Reading the interface of a minibinder against a SWIM-type domain

The target was a SWIM-type domain-containing protein from an unclassified Bacteroidota bacterium.

Target sequence: MSNARPNLTEAAIRERTAGGSFERGERYFENDAVQHVTVHPDDDELEAQVQGSETLPYTVTVAYTDDGSVEEAECTCPYHAGSWCKHIVAALLAHLRDARQQETSRLASLLDGMDRDQLASLVKRLAARDPRVVEWLEEERGA

The starting design was a 63-residue minibinder that made its contacts through two helices.

Starting sequence: NYKNSPEYQYRLRRQMNPFRAFLYRVYLKWQRYKRSGKDRKKELRYKNRYFRLLALFKRRFLQ

This is the structural model for those sequences.
């Protein structure tokens, strides 16, 4: 469970791609080309099946570091330019989206039933633990 | 049976060969960690990854 959550951003994924592969991978993800995602948390591994142009889907594997960044990503497709193919991108976006949805749902559950005074107290307690909370709040109010 | 046609077998082989090459690369990583003996966690990771991928390979290409 604890190692199933990726620690990466879409910007970080884009940095590992070239030639429009991020945008193509994004379209693959949006068009449901990622058929199957299996997380093996004891092995820090993601395995995904991504439908491309061939009869059978391509297999993507991702090995994560202990802190959840990507150590290695590979795909069975013929694209090998030293950067990540669209299938790797699609698989990582699928994992990121699922992890973000799980985090959002967990947060919603934690906040459920709190009134304004309770939320204000919670934010003050969090800011006492980490002063960056004030900086983040300033950023959000400027959005 | 369309699976016996030369066209289907060519398409299957086209996908099989890159998968087999990938499977072999994972096997080699497992063997390197096994030989070094310095990182038991990575040795187990690549061993498990290899056998999961081998099972998938057999299911897709050897039926």

The site on the target consisted largely of strands and loops. It included an acidic region (D43, D44, E45, E47, D66, E71, E72, E74) and a loop running from S53 to P57. All structures and outcomes here are model predictions, untested by experiment. Every swap names a binder residue, and each variant was built on the current lead, the best design up to that point.

The first variant, A55P, replaced a second-helix alanine that had no steady contact with the target. Where this swap was made, predicted affinity dropped steeply, and no reliable binding arrangement emerged. Proline lacks the backbone NH that a helix needs for hydrogen bonding, so it probably distorted the helix.

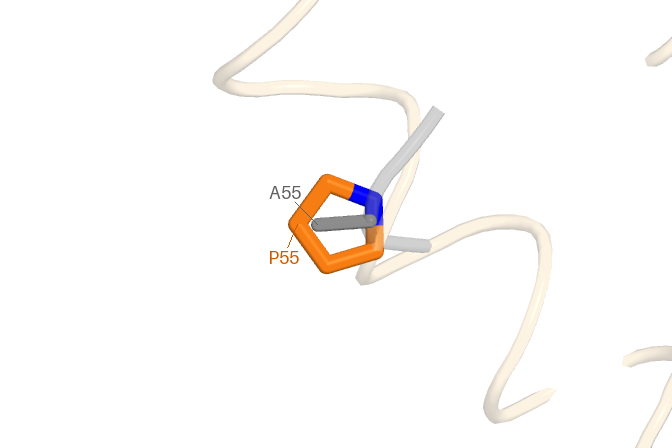
A55P laid onto the earlier pose, with the old side chain gray and the new one orange; target residues, blue in these close-ups, are too distant to appear here. These views use one predicted model apiece and draw its polar contacts as dashes; the text counts only contacts that most of the models share.

R60Y changed a second-helix arginine that hydrogen-bonded to the target's Q49, T59 and P57 backbone and packed against its L56 and P57. Versus the current lead, it was predicted to bind far better, and it became the lead. Tyrosine gave up those hydrogen bonds but kept the packing, while binder Q15 gained a bond to the target's T55 backbone. An aromatic ring likely suited the nonpolar leucine and proline better than a flexible, charged chain.

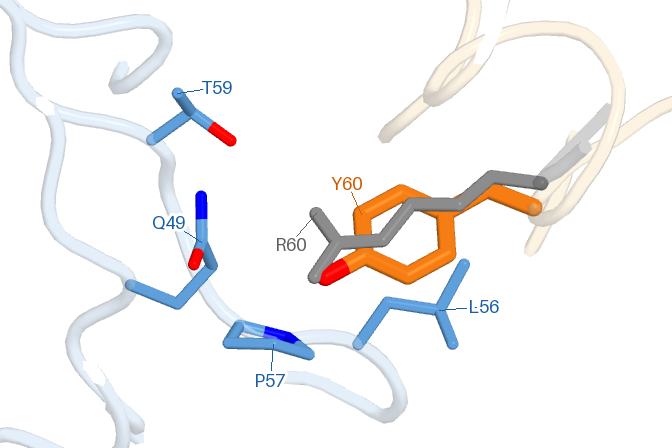
R60Y beside target Q49, L56, P57 and T59.

L56R replaced the binder's own L56, a second-helix residue resting on target T59. Owing to this swap, the modelled complex weakened greatly. No dependable pose was found, so there were no contacts to explain the loss.

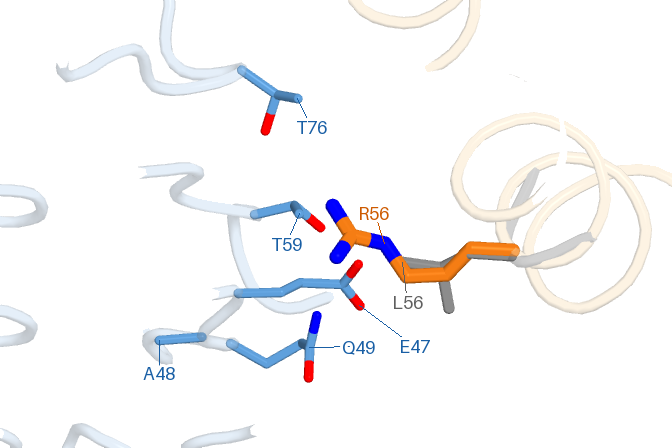
L56R laid onto the earlier pose, near target E47, Q49 and T59.

Y60Q exchanged the tyrosine lying against target L56 and P57. It rendered the binder far less potent in predicted binding. Glutamine reached only L56, and binder Y46 stopped packing against target E72. As with arginine, a flexible polar chain seemed a poor substitute for the ring.

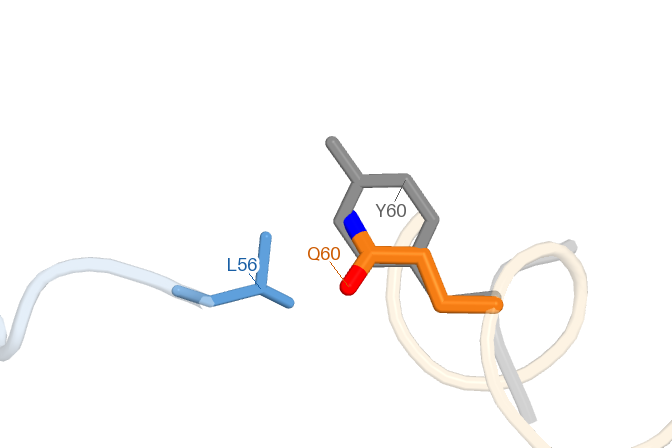
Y60Q beside target L56, with the old binder laid onto the new pose.

Q15M/K29T altered the first helix. Q15 had packed against target E54 and L56 and hydrogen-bonded to that loop's backbone, while K29 had formed salt bridges with target E72 and E74. When both swaps went in, computed affinity held, and the lead stayed. Methionine traded the hydrogen bonds for extra packing on target Y58, and threonine lost steady contact. Binder R25 picked up a salt bridge to E74, perhaps covering for the lysine.

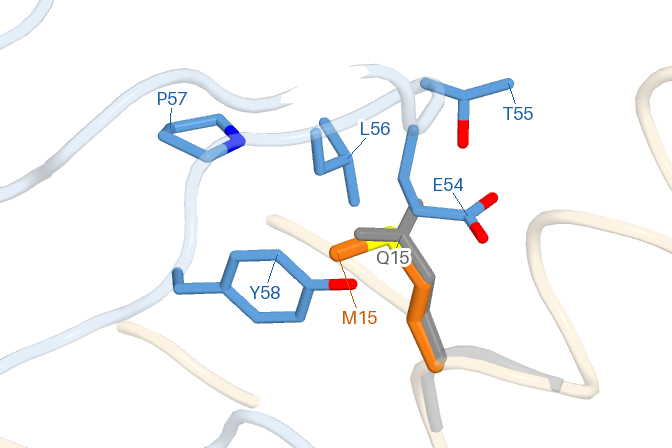
Q15M against the target stretch from E54 to Y58.

R49F/F61I changed the second helix, where R49 packed against target E45 and T61 and bridged to E45 and E72, and F61 leaned on target L56. With this pair, predicted affinity plunged, and the model could not place the binder with confidence. Removing a positive charge amid glutamates was a plausible cause, though the lost F61 ring could also have mattered.

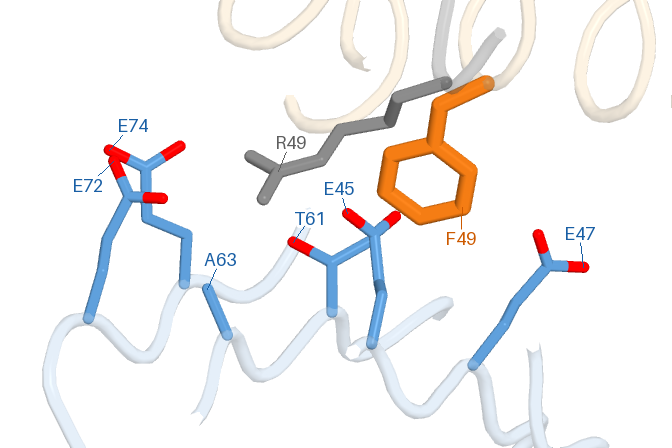
R49F laid onto the earlier pose, near target E45, T61, E72 and E74.

P18S replaced a first-helix proline that only grazed target T76. Against the current lead, it was predicted to bind better, and it was carried forward. Serine made only light contact with target T76 and P78, but binder F22 now packed against target C75, and binder R11 traded a hydrogen bond to target T55 for a salt bridge to E54. Removing proline may have let the helix settle more comfortably.

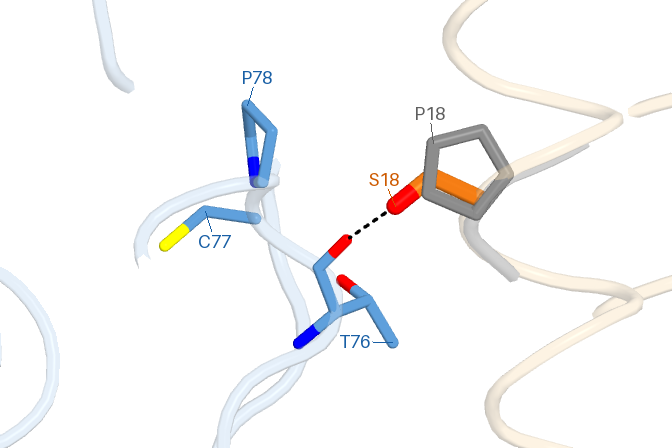
P18S near target T76, C77 and P78.

K41E/R49Q targeted the second helix, where K41 bridged to target D44 and D66, and R49 now bridged to target E45, E72 and E74. The modelled complex became much weaker. Glutamate made no steady contact, glutamine retained only E45, and binder Y46 lost its packing on E72. Both swaps took positive charge away from an acidic surface, a likely cause, although their shares could not be separated.

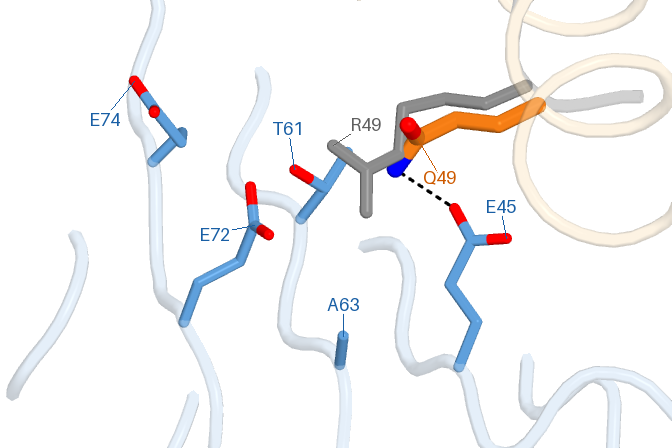
R49Q near target E45, T61, E72 and E74.

Y8Q/R49K changed the same arginine along with a first-helix tyrosine that packed against target T55. The pair made the binder less potent in the prediction. Glutamine lost contact, while lysine kept E45, E74 and T61 but missed E72, and binder Y46 again lost its packing there. Charge alone may not replace arginine's broad, branched tip, but the missing tyrosine could equally have been responsible.

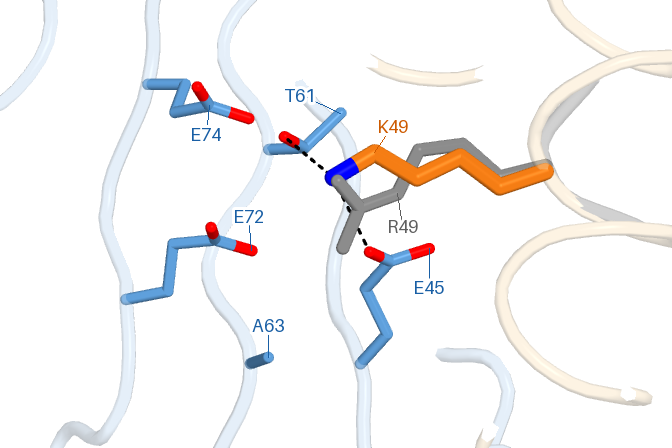
R49K among target E45, T61, E72 and E74.

K42Q/L53N, both in the second helix, replaced a lysine bridging to target E71 and a leucine that brushed target E47, T59 and T61. With these in place, expected affinity was about unchanged, and neither was kept. Glutamine hydrogen-bonded to E71 and asparagine to E47, so a new polar contact may have offset the lost salt bridge.

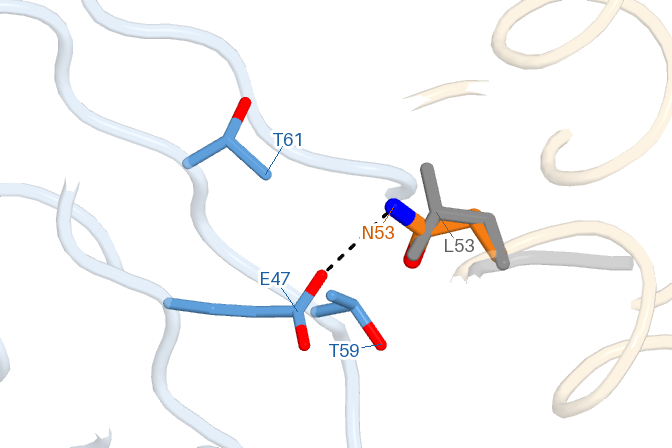
L53N near target E47, T59 and T61.

N48R replaced a second-helix asparagine hydrogen-bonded to target D43. Predicted affinity was preserved, and the lead stood. Arginine formed a salt bridge to D43, perhaps adding little because binder R45 and R52 already engaged that aspartate.

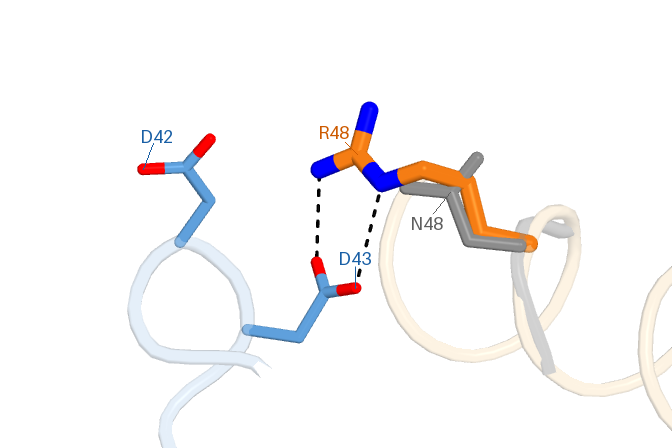
N48R beside target D42 and D43.

L56R was then tried on the lead carrying S18, again replacing the leucine on target T59. This variant was predicted to bind about as well as the lead and was not adopted. Arginine bridged to target E47 and packed against Q49, apparently a fair exchange. The contacts did not explain why the same swap had fared so badly before P18S, a caution against judging a swap on one background.

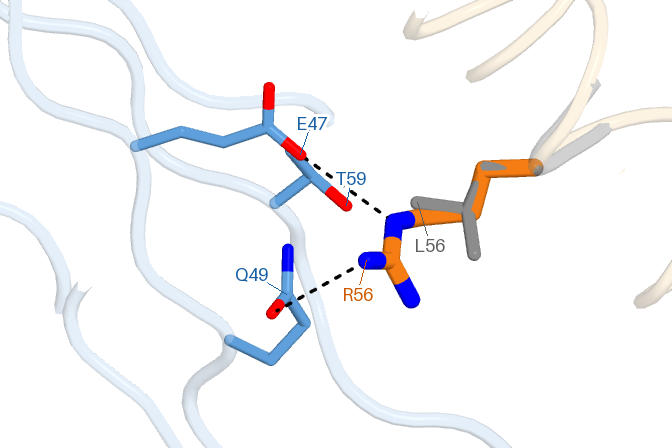
L56R with target E47, Q49 and T59.

R52Y changed a second-helix arginine that packed against and hydrogen-bonded to target H40 and bridged to D43, E45 and E47. As a result, the computed complex weakened. Tyrosine packed against target E47 and hydrogen-bonded to Q49, which probably could not repay the lost charge pairing.

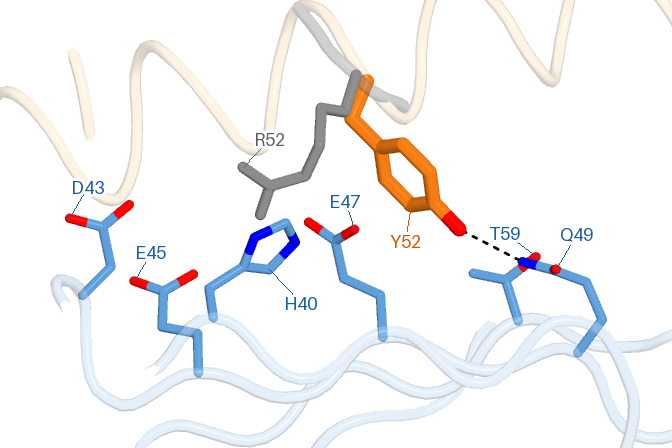
R52Y among target H40, D43, E45, E47 and Q49.

R49K/L56T replaced the arginine among target E45, E72 and E74 and the leucine on target T59. The swaps left the binder far less potent in modelled binding. Lysine again missed E72, threonine scarcely reached E47 and T59, and binder Y8, F22 and Y46 each lost some packing. This repeat strengthened the suspicion of R49K, though threonine, a poor helix former, may have deepened the loss.

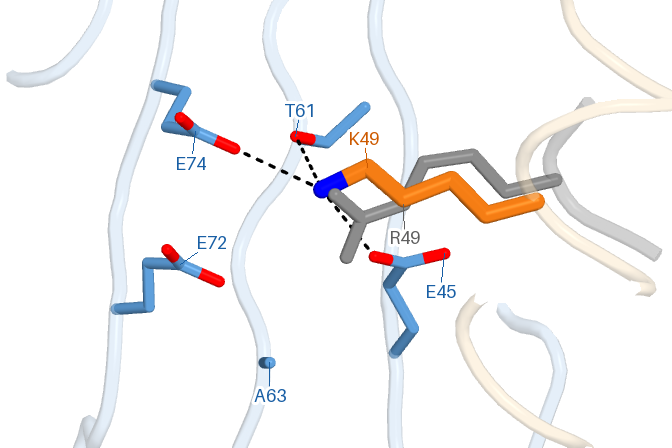
R49K near target E45, T61, E72 and E74.

L53M/L56A changed the leucine skimming target E47, T59 and T61 and its neighbour on T59. When they were introduced, predicted affinity stayed level, leaving the lead in place. Alanine made no steady contact, but methionine packed against E47 and T59, possibly taking over the job of the binder's L56.

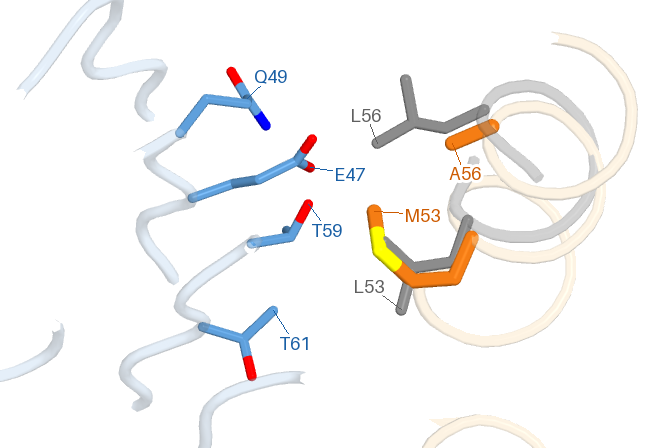
L53M/L56A near target E47, Q49, T59 and T61.

Y46A trimmed a second-helix tyrosine that hydrogen-bonded to and packed against target E72. Here, expected affinity slipped. Alanine lost contact, and binder R49 lost its bridge to target E74. The tyrosine probably both held E72 and helped organize the nearby charge pairs.

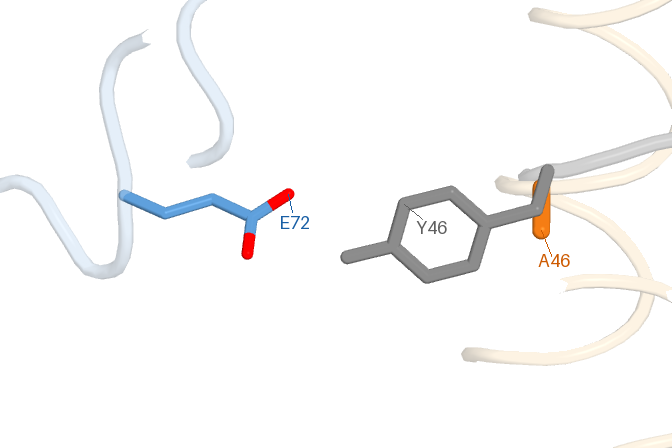
Y46A beside target E72.

L53Q/L56R again replaced the leucine loosely facing target E47, T59 and T61 and the one packed against T59. Versus the current lead, the pair was predicted to bind better, and it took over. Glutamine hydrogen-bonded to target E47, while arginine bridged to E47 and packed against Q49; binder R52 released that glutamate. Since L56R alone had been neutral on this lead, Q53 likely contributed, by itself or in cooperation with R56. Asparagine had bonded to E47 without a net gain, albeit with different accompanying swaps, so that bond was probably not the whole explanation.

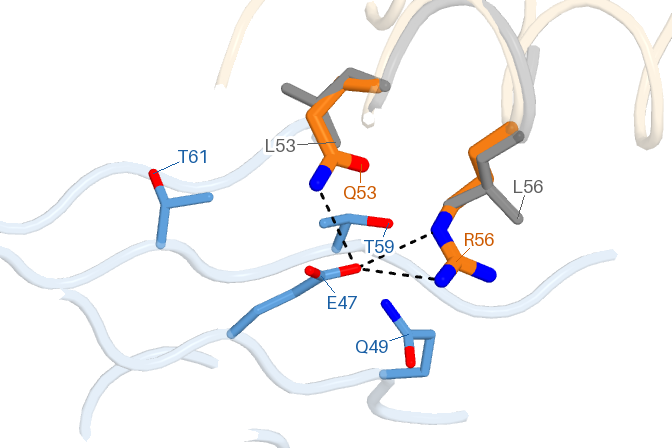
L53Q/L56R with target E47, Q49, T59 and T61.

This variant was the best overall. It carried P18S/L53Q/L56R/R60Y and was predicted to bind far better than the start, with a confidently modelled interface in which S18 hydrogen-bonded to the backbone of target T76 and C77.

Final sequence: NYKNSPEYQYRLRRQMNSFRAFLYRVYLKWQRYKRSGKDRKKELRYKNRYFRQLARFKRYFLQ

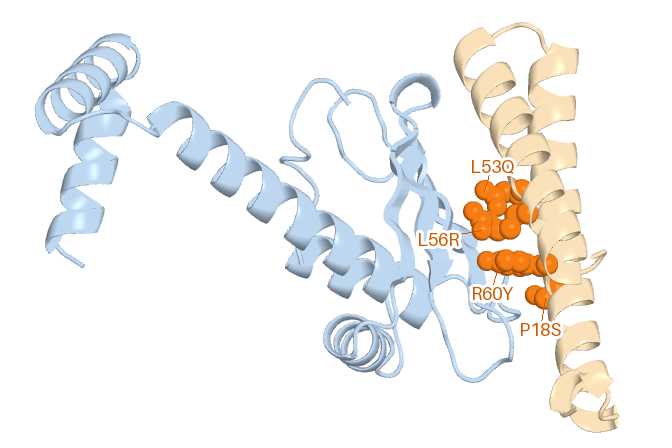
The final complex, with the target pale blue, the binder pale orange and the side chains that differ from the start as orange spheres.

For this target, the predictions favored positive charge across the acidic region and aromatic packing on the loop. Binder position 60 did best with tyrosine against target L56 and P57, and position 46 with tyrosine on target E72. Arginine was favored at 52 and probably at 49, although 49 was never changed alone. Serine beat proline at 18, and glutamine at 53 with arginine at 56 suited target E47. Position 48 accepted asparagine or arginine, and 15, 29 and 42 tolerated the paired swaps tried. The predictions argued against proline within the helices, glutamine at 60, alanine at 46, tyrosine at 52, and combinations that removed R49, including the one that put a negative charge at 41 in place of the lysine facing target D44 and D66.